The target is an Lrp/AsnC family transcriptional regulator from an Armatimonadota bacterium.

Target sequence: MERQILTILEQDARTPASKIAVMLGKSEQVIVNAIEEMQKRGIIRHYKTIVDWDKAGKERVFAFIDVRVTPRKGVGYDEIAREIYKYDAVHSVFLVSGDFDLRVVVEGKTMQEVAFFVAEKLSNLEGVLSTRTNFLLKKYKDGGDIFDDTGEDYRLAVAP

Starting minibinder: QRTIEEQKIKIKNIIDVRDSLIKLLKSGKLSKEDKEEVKEVLKEIEEFIKEAKEELEKMIEEAQ

Here is the predicted structure of the unmutated complex.
Amino acid sequence: MERQILTILEQDARTPASKIAVMLGKSEQVIVNAIEEMQKRGIIRHYKTIVDWDKAGKERVFAFIDVRVTPRKGVGYDEIAREIYKYDAVHSVFLVSGDFDLRVVVEGKTMQEVAFFVAEKLSNLEGVLSTRTNFLLKKYKDGGDIFDDTGEDYRLAVAP
Amino acid sequence: QRTIEEQKIKIKNIIDVRDSLIKLLKSGKLSKEDKEEVKEVLKEIEEFIKEAKEELEKMIEEAQ
């Protein structure tokens, strides 16, 4: 039952508990109580809205930075990752396999802001051996959400 | 207090950013307007590299 509730909410977090109850053949109170319990346990962390900021008219610049770090005896990658994610510009930090150790995603208002964050902040961190930067040019799908409307026929649509 | 070796690593990492901007300009994936923005950012990064290299020269001179 809990995983079924989570699956429904992951697709639409605004789905009312009454509708979930009908879908699962349960009472509404059982659904409300299960959701509250999952929030208390931290299984449901919080709710977010998925926004298409391009359509909303706000420009955002992203870069993906691969980071190679200095090997350390008895010290993992966690210290460097913590130093990186403290910056508000840092959207994501991942420990990855391959030729690099961390994958960092940075957000800024302009290309200059993002480029200089990498050049001034990341390049300057103790333990960082090398970086490789790739700028995000177009987002097709992210976090399971499609941001590409070209799969729909809108040649006759009124502007965006 | 930054060491000479740390400054060399910093410069290498800034050069990686410069090279990424150059590759972006050559990609054929940018609009005309975006190309001009990236060219201006590239000029600024190249100036930043120059400054970092001048700082390195001073650090080497002060060490010997």
């Amino acid at each position: 039952m809990e995983r079924q509730i989570l699956t429904i909410l992951e697709q639409d977090a605004r789905t009312p508990a009454s509708k979930i109850a009908v879908m699962l053949g349960k009472s509404e109170q059982v659904i409300v109580n299960a959701i509250e319990e999952m929030q208390k346990r931290g299984i449901i962390r919080h709710y977010k809205t998925i926004v298409d900021w391009d359509k909303a008219g706000k420009e955002r610049v992203f870069a993906f930075i691969d980071v190679r770090v200095t090997p350390r005896k008895g010290v993992g990658y966690d210290e460097i990752a913590r130093e990186i994610y403290k910056y508000d510009a840092v959207h994501s930090v991942f420990l990855v396999s391959g030729d690099f150790d961390l994958r960092v995603v940075v957000e800024g208002k302009t290309m200059q802001e993002v480029a200089f964050f990498v050049a001034e902040k990341l390049s300057n961190l103790e333990g960082v051996l090398s970086t490789r930067t790739n700028f995000l040019l177009k987002k097709y799908k992210d976090g399971g959400d499609i941001f590409d409307d070209t799969g729909e026929d809108y040649r006759l649509a009124v502007a965006p | 207090q930054r060491t000479i070796e740390e400054q060399k690593i910093k410069i290498k990492n800034i050069i990686d950013v410069r090279d990424s901007l150059i590759k972006l300009l050559k990609s054929g994936k940018l609009s005309k307007e975006d190309k001009e923005e990236v060219k201006e950012v590239l000029k600024e990064i190249e100036e930043f590299i120059k400054e970092a290299k001048e700082e390195l020269e001073k650090m080497i001179e002060e060490a010997q």

All structures and effects described here were predicted by computation, and none was measured in an experiment.

## Mutant 1: L24F + K29L

Binder L24, on the first helix, lay against target F135 and L137, and K29, in the following loop, also touched L137. With L24F + K29L, predicted affinity fell, so the starting design remained the baseline. F24 additionally reached target M111 and L29 kept L137, but binder S20 slipped off T133. The larger ring may have shifted the helix, though neither change was tested alone.

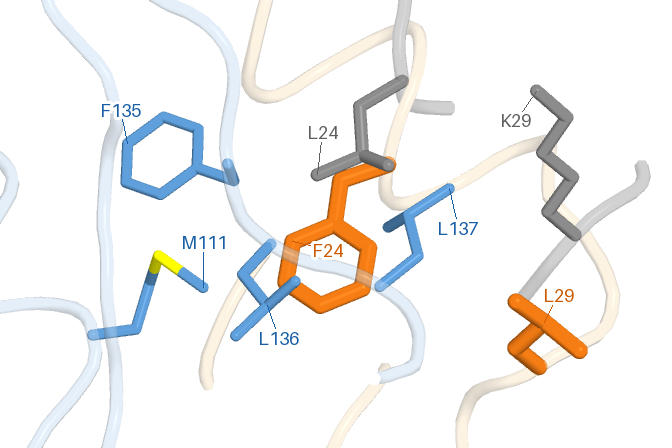
L24F + K29L near target M111, F135 and L137, with old side chains gray, new ones orange and target residues blue. Throughout, dashed lines are the polar contacts of just the one model drawn; the text goes by what most predictions agree on, which may be fewer bonds.

## Mutant 2: D16K + L30I

Binder D16, on the first helix, only grazed target S130 and T131, as loop residue L30 did L137. The computed verdict on D16K + L30I was neutral. K16 hydrogen-bonded to S130 and I30 settled against L137, but these additions brought no clear benefit and the baseline stood.

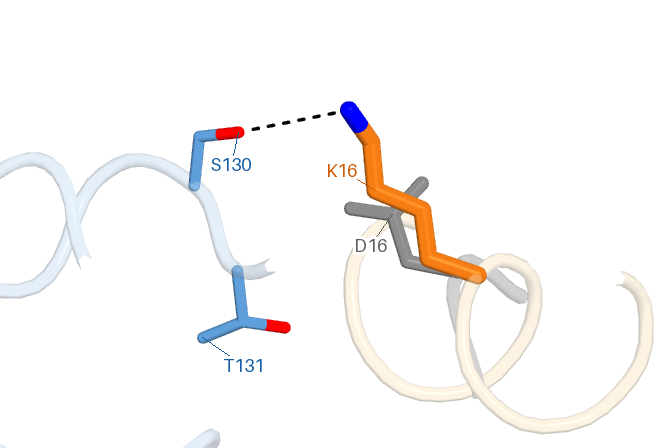
D16K beside target S130 and T131.

## Mutant 3: N13H + S20Q

On the binder's first helix, N13 touched target S123 and S130 and hydrogen-bonded to the T131 backbone, while S20 rested on T133 and bonded to its backbone. My read on N13H + S20Q: a predicted loss in affinity. H13 stayed in contact, but Q20 hardly engaged the target, and binder I9 and K10 lost their grip on L129 and N124. Glutamine may have been too long for this spot, although histidine could share the blame.

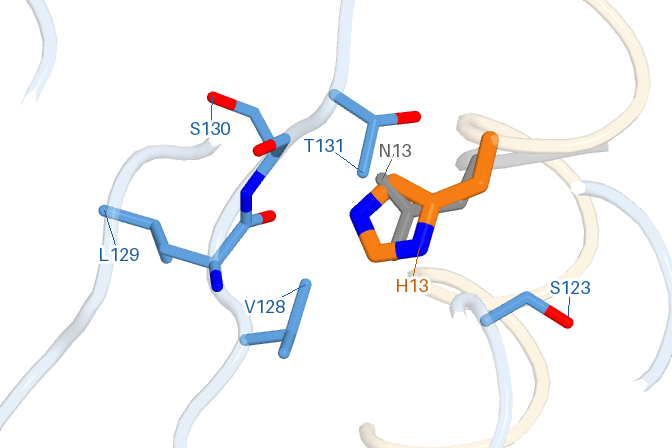
N13H near target S123, S130 and T131.

## Mutant 4: S20A

This change removed only the hydroxyl of binder S20, its link to the target's T133 backbone. In the modelled complex, S20A bound more favorably and became the baseline. A20 nestled against T133 and F135, while binder D16 gained a hydrogen bond to T131 and contact with R132. Alanine is small, favors helices and has no polar group to bury, which probably helped the helix sit snugly against the target's strand.

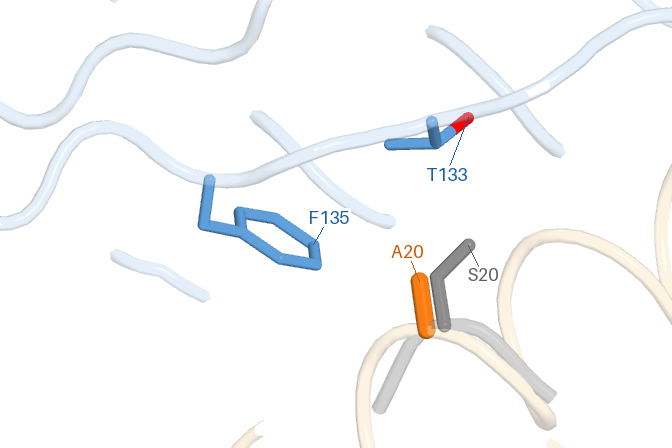
S20A against target T133 and F135.

## Mutant 5: D16P

Binder D16 now hydrogen-bonded to target T131 and T133 and lay against R132. The predicted effect of D16P on binding was strongly negative, and it was dropped. P16 retained only a contact with T131, and binder I9 lost L129. Proline cannot make aspartate's hydrogen bonds, and since lysine had been tolerated here earlier, its tendency to kink a helix was probably much of the problem.

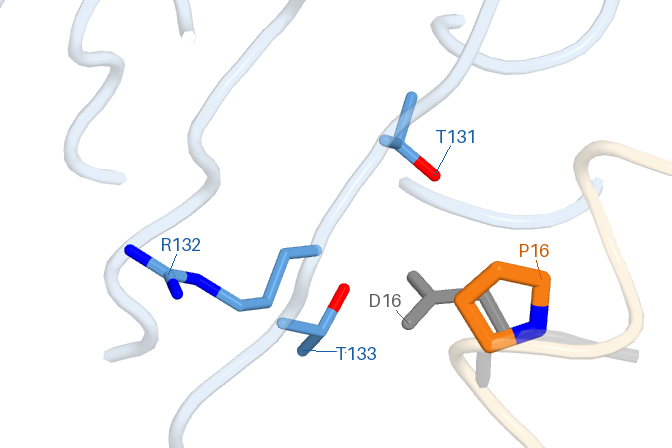
D16P facing target T131, R132 and T133.

## Mutant 6: R2M + I45Y

Near the binder's N-terminus, R2 hydrogen-bonded to target N124, while I45, on the second helix, sat against A115 and F116. What R2M + I45Y produced was much weaker predicted binding, leaving the baseline in place. M2 lost the hydrogen bond. Y45 kept both neighbors and bonded to the A115 backbone, but binder K12 and N13 lost contacts with the target. Tyrosine's bulk may have displaced the binder, though the loss at position 2 could also matter.

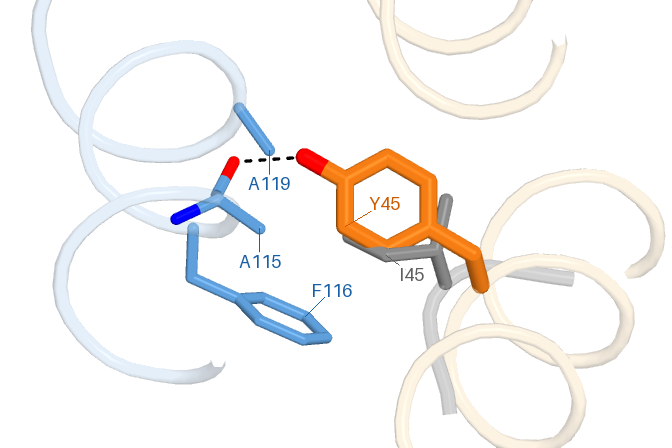
I45Y near target A115, F116 and A119.

## Mutant 7: F48L

Binder F48, on the second helix, covered target F116, A119 and E120. With F48L, predicted affinity stayed about where it was, and the baseline kept its phenylalanine. L48 gave up A119 but held F116 and E120, suggesting that a smaller hydrophobic side chain could do this job.

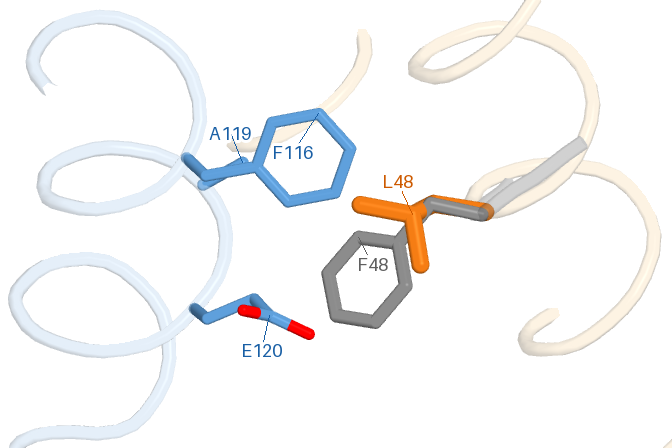
F48L against target F116, A119 and E120.

## Mutant 8: I45L + F48L

Binder I45 and F48 shared target F116, with I45 also touching A115 and F48 reaching A119 and E120. The computed verdict on I45L + F48L was a loss, and the pair was discarded. Both leucines contacted only F116, and binder D16 let go of T131. Because F48L alone was neutral, I45L was the likely cause, at least in this combination. Isoleucine branches closer to the backbone and may fit here better.

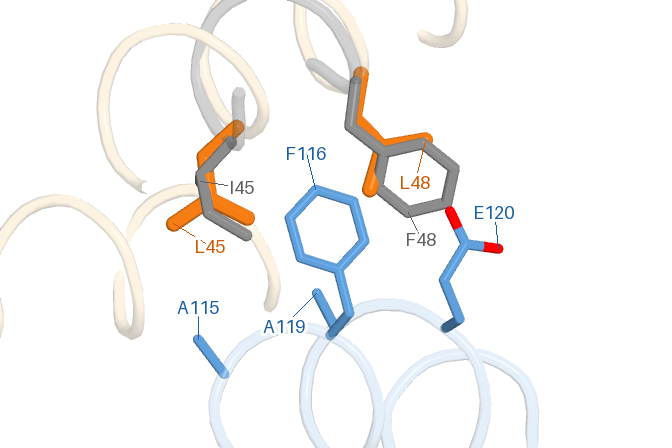
I45L + F48L near target A115, F116, A119 and E120.

## Mutant 9: E44Q

Binder E44, on the second helix, hydrogen-bonded to target Q112 and leaned on F116. Going by the prediction, I read E44Q as making no real difference, and it was not kept. Q44 preserved both interactions, so the negative charge appeared dispensable.

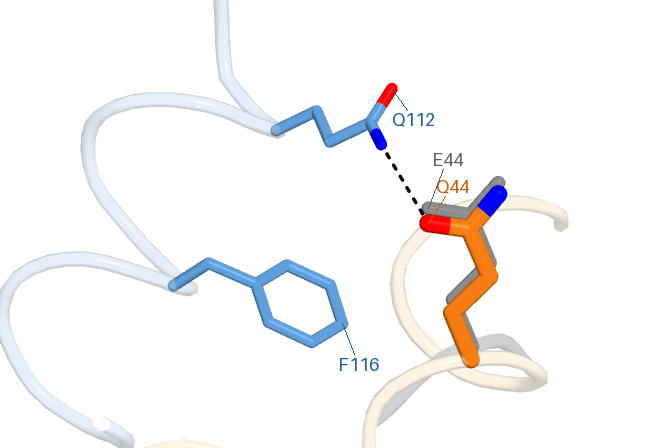
E44Q beside target Q112 and F116.

## Mutant 10: I9K + V17I

On the binder's first helix, I9 touched target L129, and V17 fitted against A115, V118 and A119. In the modelled complex, I9K + V17I bound far less favorably than the baseline. Both new residues kept the same partners, though binder K10 lost S123 and K12 lost its bond to the L129 backbone. The contacts hardly explain so large a drop. Crowding at position 17 and a charge beside hydrophobic L129 are both plausible.

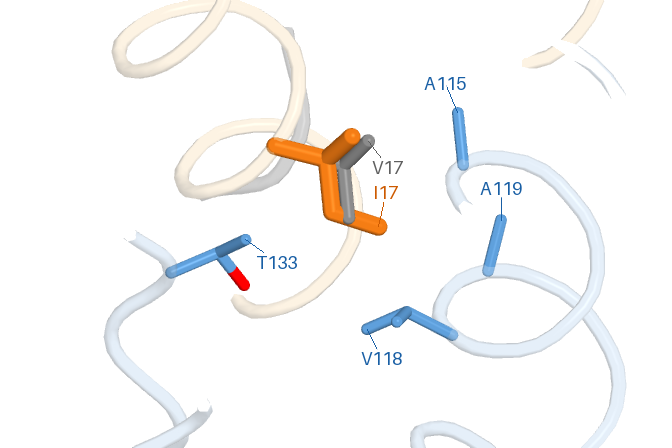
V17I among target A115, V118, A119 and T133.

## Mutant 11: I45W + F48L

Binder I45 and F48 lay along the target helix carrying A115, F116 and A119. The predicted effect of I45W + F48L was strongly negative, so neither change was kept. The binder could not be placed reliably on the target, leaving no contacts to interpret. With F48L tolerated alone, tryptophan was probably too large for position 45.

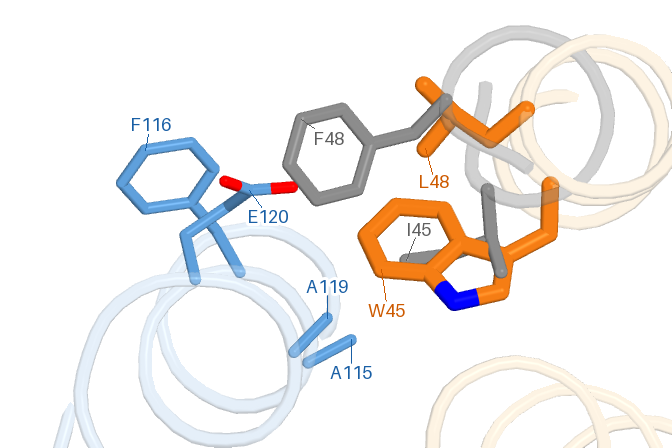
I45W + F48L with target A115, F116, A119 and E120.

## Mutant 12: I9G + I14Y

Binder I9 and I14, both on the first helix, met target L129 and A119, respectively. I9G + I14Y produced much weaker predicted binding, and the baseline held. G9 made no lasting contact, Y14 spread across A119 and E120, and binder N13 lost S130. Glycine removes a hydrophobic side chain and loosens helices, while tyrosine adds bulk, so either could have hurt.

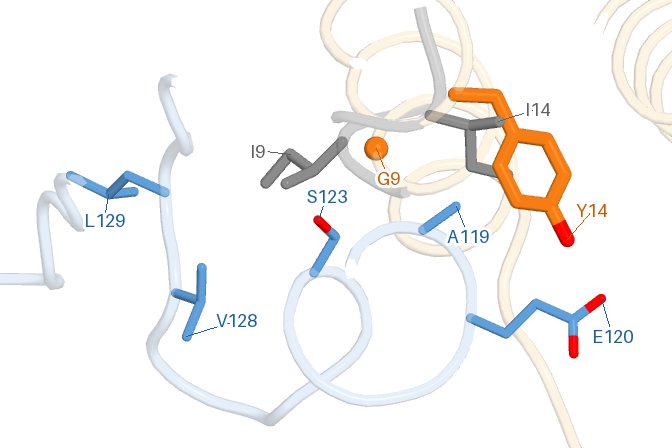
I9G + I14Y near target A119, E120 and L129.

## Mutant 13: K29E

In the binder's loop, K29 rested against target L137. With K29E, predicted affinity was essentially unchanged, as was the baseline. E29 touched L137 too, suggesting that this contact relied on the side chain's carbon stem, whichever charge it carried.

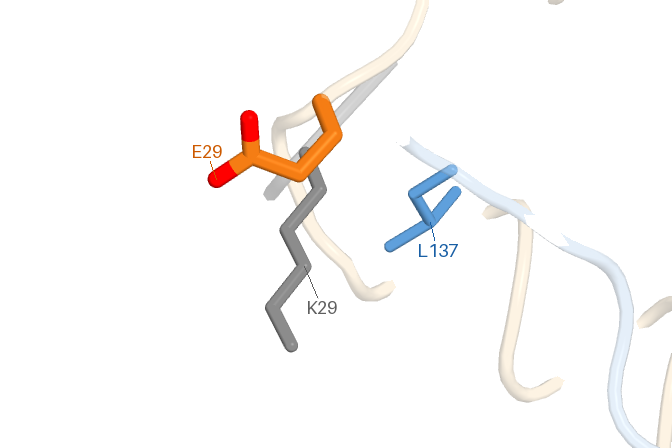
K29E beside target L137.

## Mutant 14: N13I + S31G

Binder N13 still touched target S123 and S130 and bonded to the T131 backbone, while loop residue S31 had no consistent partner. The computed verdict on N13I + S31G was a gain, and both changes entered the baseline. I13 gave up the hydrogen bond but lay against all three residues, and G31 stayed clear of the target. Better nonpolar packing at position 13 seems the likelier explanation, although glycine may have eased the loop's turn.

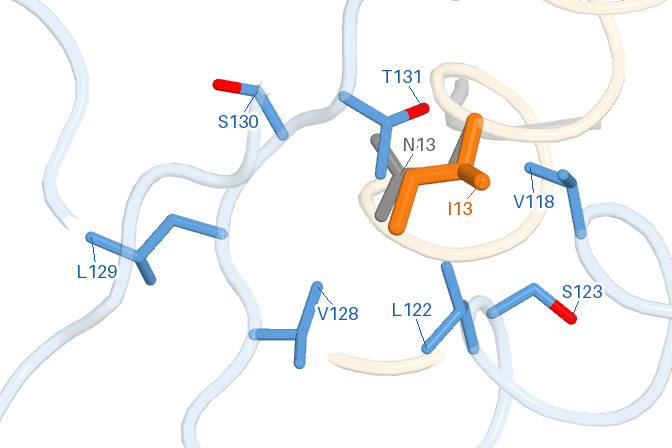
N13I near target L122, S123, S130 and T131.

## Mutant 15: V41A

Binder V41, on the second helix, contacted target M111 and Q112. My read on V41A was a predicted loss in affinity, so valine stayed. A41 reached only Q112, probably leaving a gap beside the hydrophobic M111.

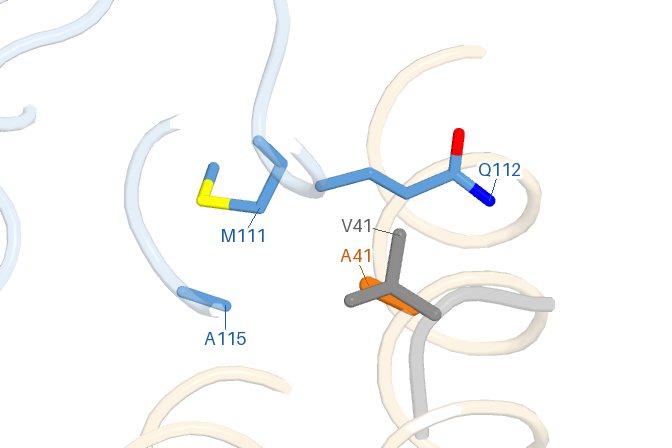
V41A facing target M111, Q112 and A115.

## Mutant 16: K23R + E33F

Binder K23, on the first helix, sat near the similarly charged target R132, and loop residue E33 had no stable contact. In the modelled complex, K23R + E33F bound more favorably and became the baseline. R23 remained near R132 but hydrogen-bonded to the T133 backbone. F33 settled among target V61, M111, F135 and L137, while binder L24 lost F135 and E37 lost its bond to M111. Covering that hydrophobic patch plausibly drove the gain, but the two changes were not separated.

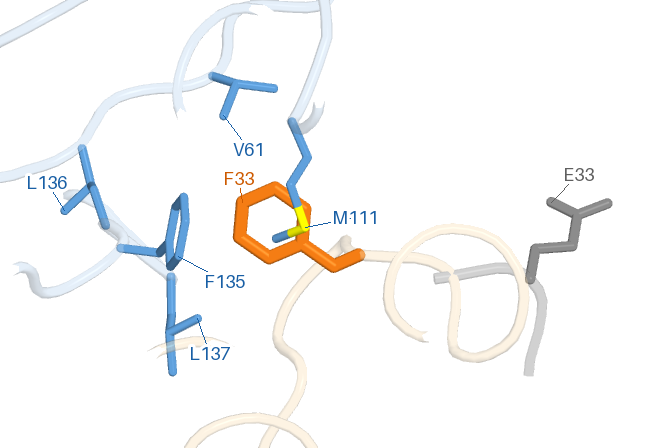
E33F among target V61, M111, F135 and L137, with the old binder overlaid on the new pose.

## The resulting design

The best design carried N13I + S20A + K23R + S31G + E33F. It had a confidently modelled interface and was predicted to bind far better than the starting minibinder.

Final sequence: QRTIEEQKIKIKIIIDVRDALIRLLKSGKLGKFDKEEVKEVLKEIEEFIKEAKEELEKMIEEAQ

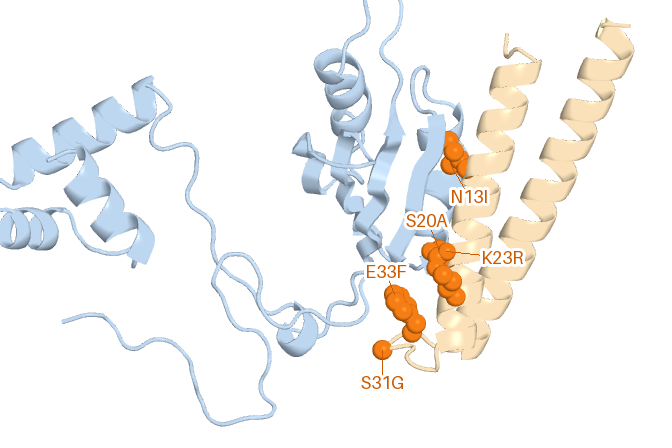
The final complex, with the target pale blue, the binder pale orange and the changed side chains as orange spheres.

## What this target wants

The predictions favored well-fitted nonpolar side chains. Along the target's strand from L129 to F135, that meant binder I9, I13 and a small A20, with D16 and R23 supplying hydrogen bonds. Against the target's helix from M111 to E120, it meant binder I14, V17, V41 and I45, with phenylalanine or leucine at 48 and glutamate or glutamine at 44 to bond with Q112. The target patch of V61, M111, F135 and L137 suited an aromatic residue at binder position 33, flanked by L21 and L24, while position 29 accepted either charge.

The predictions argued against proline at binder position 16, shrinking V41, and replacing I45 with leucine or a large aromatic. Mutants that replaced I9 or enlarged positions 14, 17, 20 or 24 also fared worse, though each carried a second change. An extra hydrogen bond was no guarantee of improvement, and two of the favored mutants gave one up at position 13 or 20 while gaining nonpolar contact.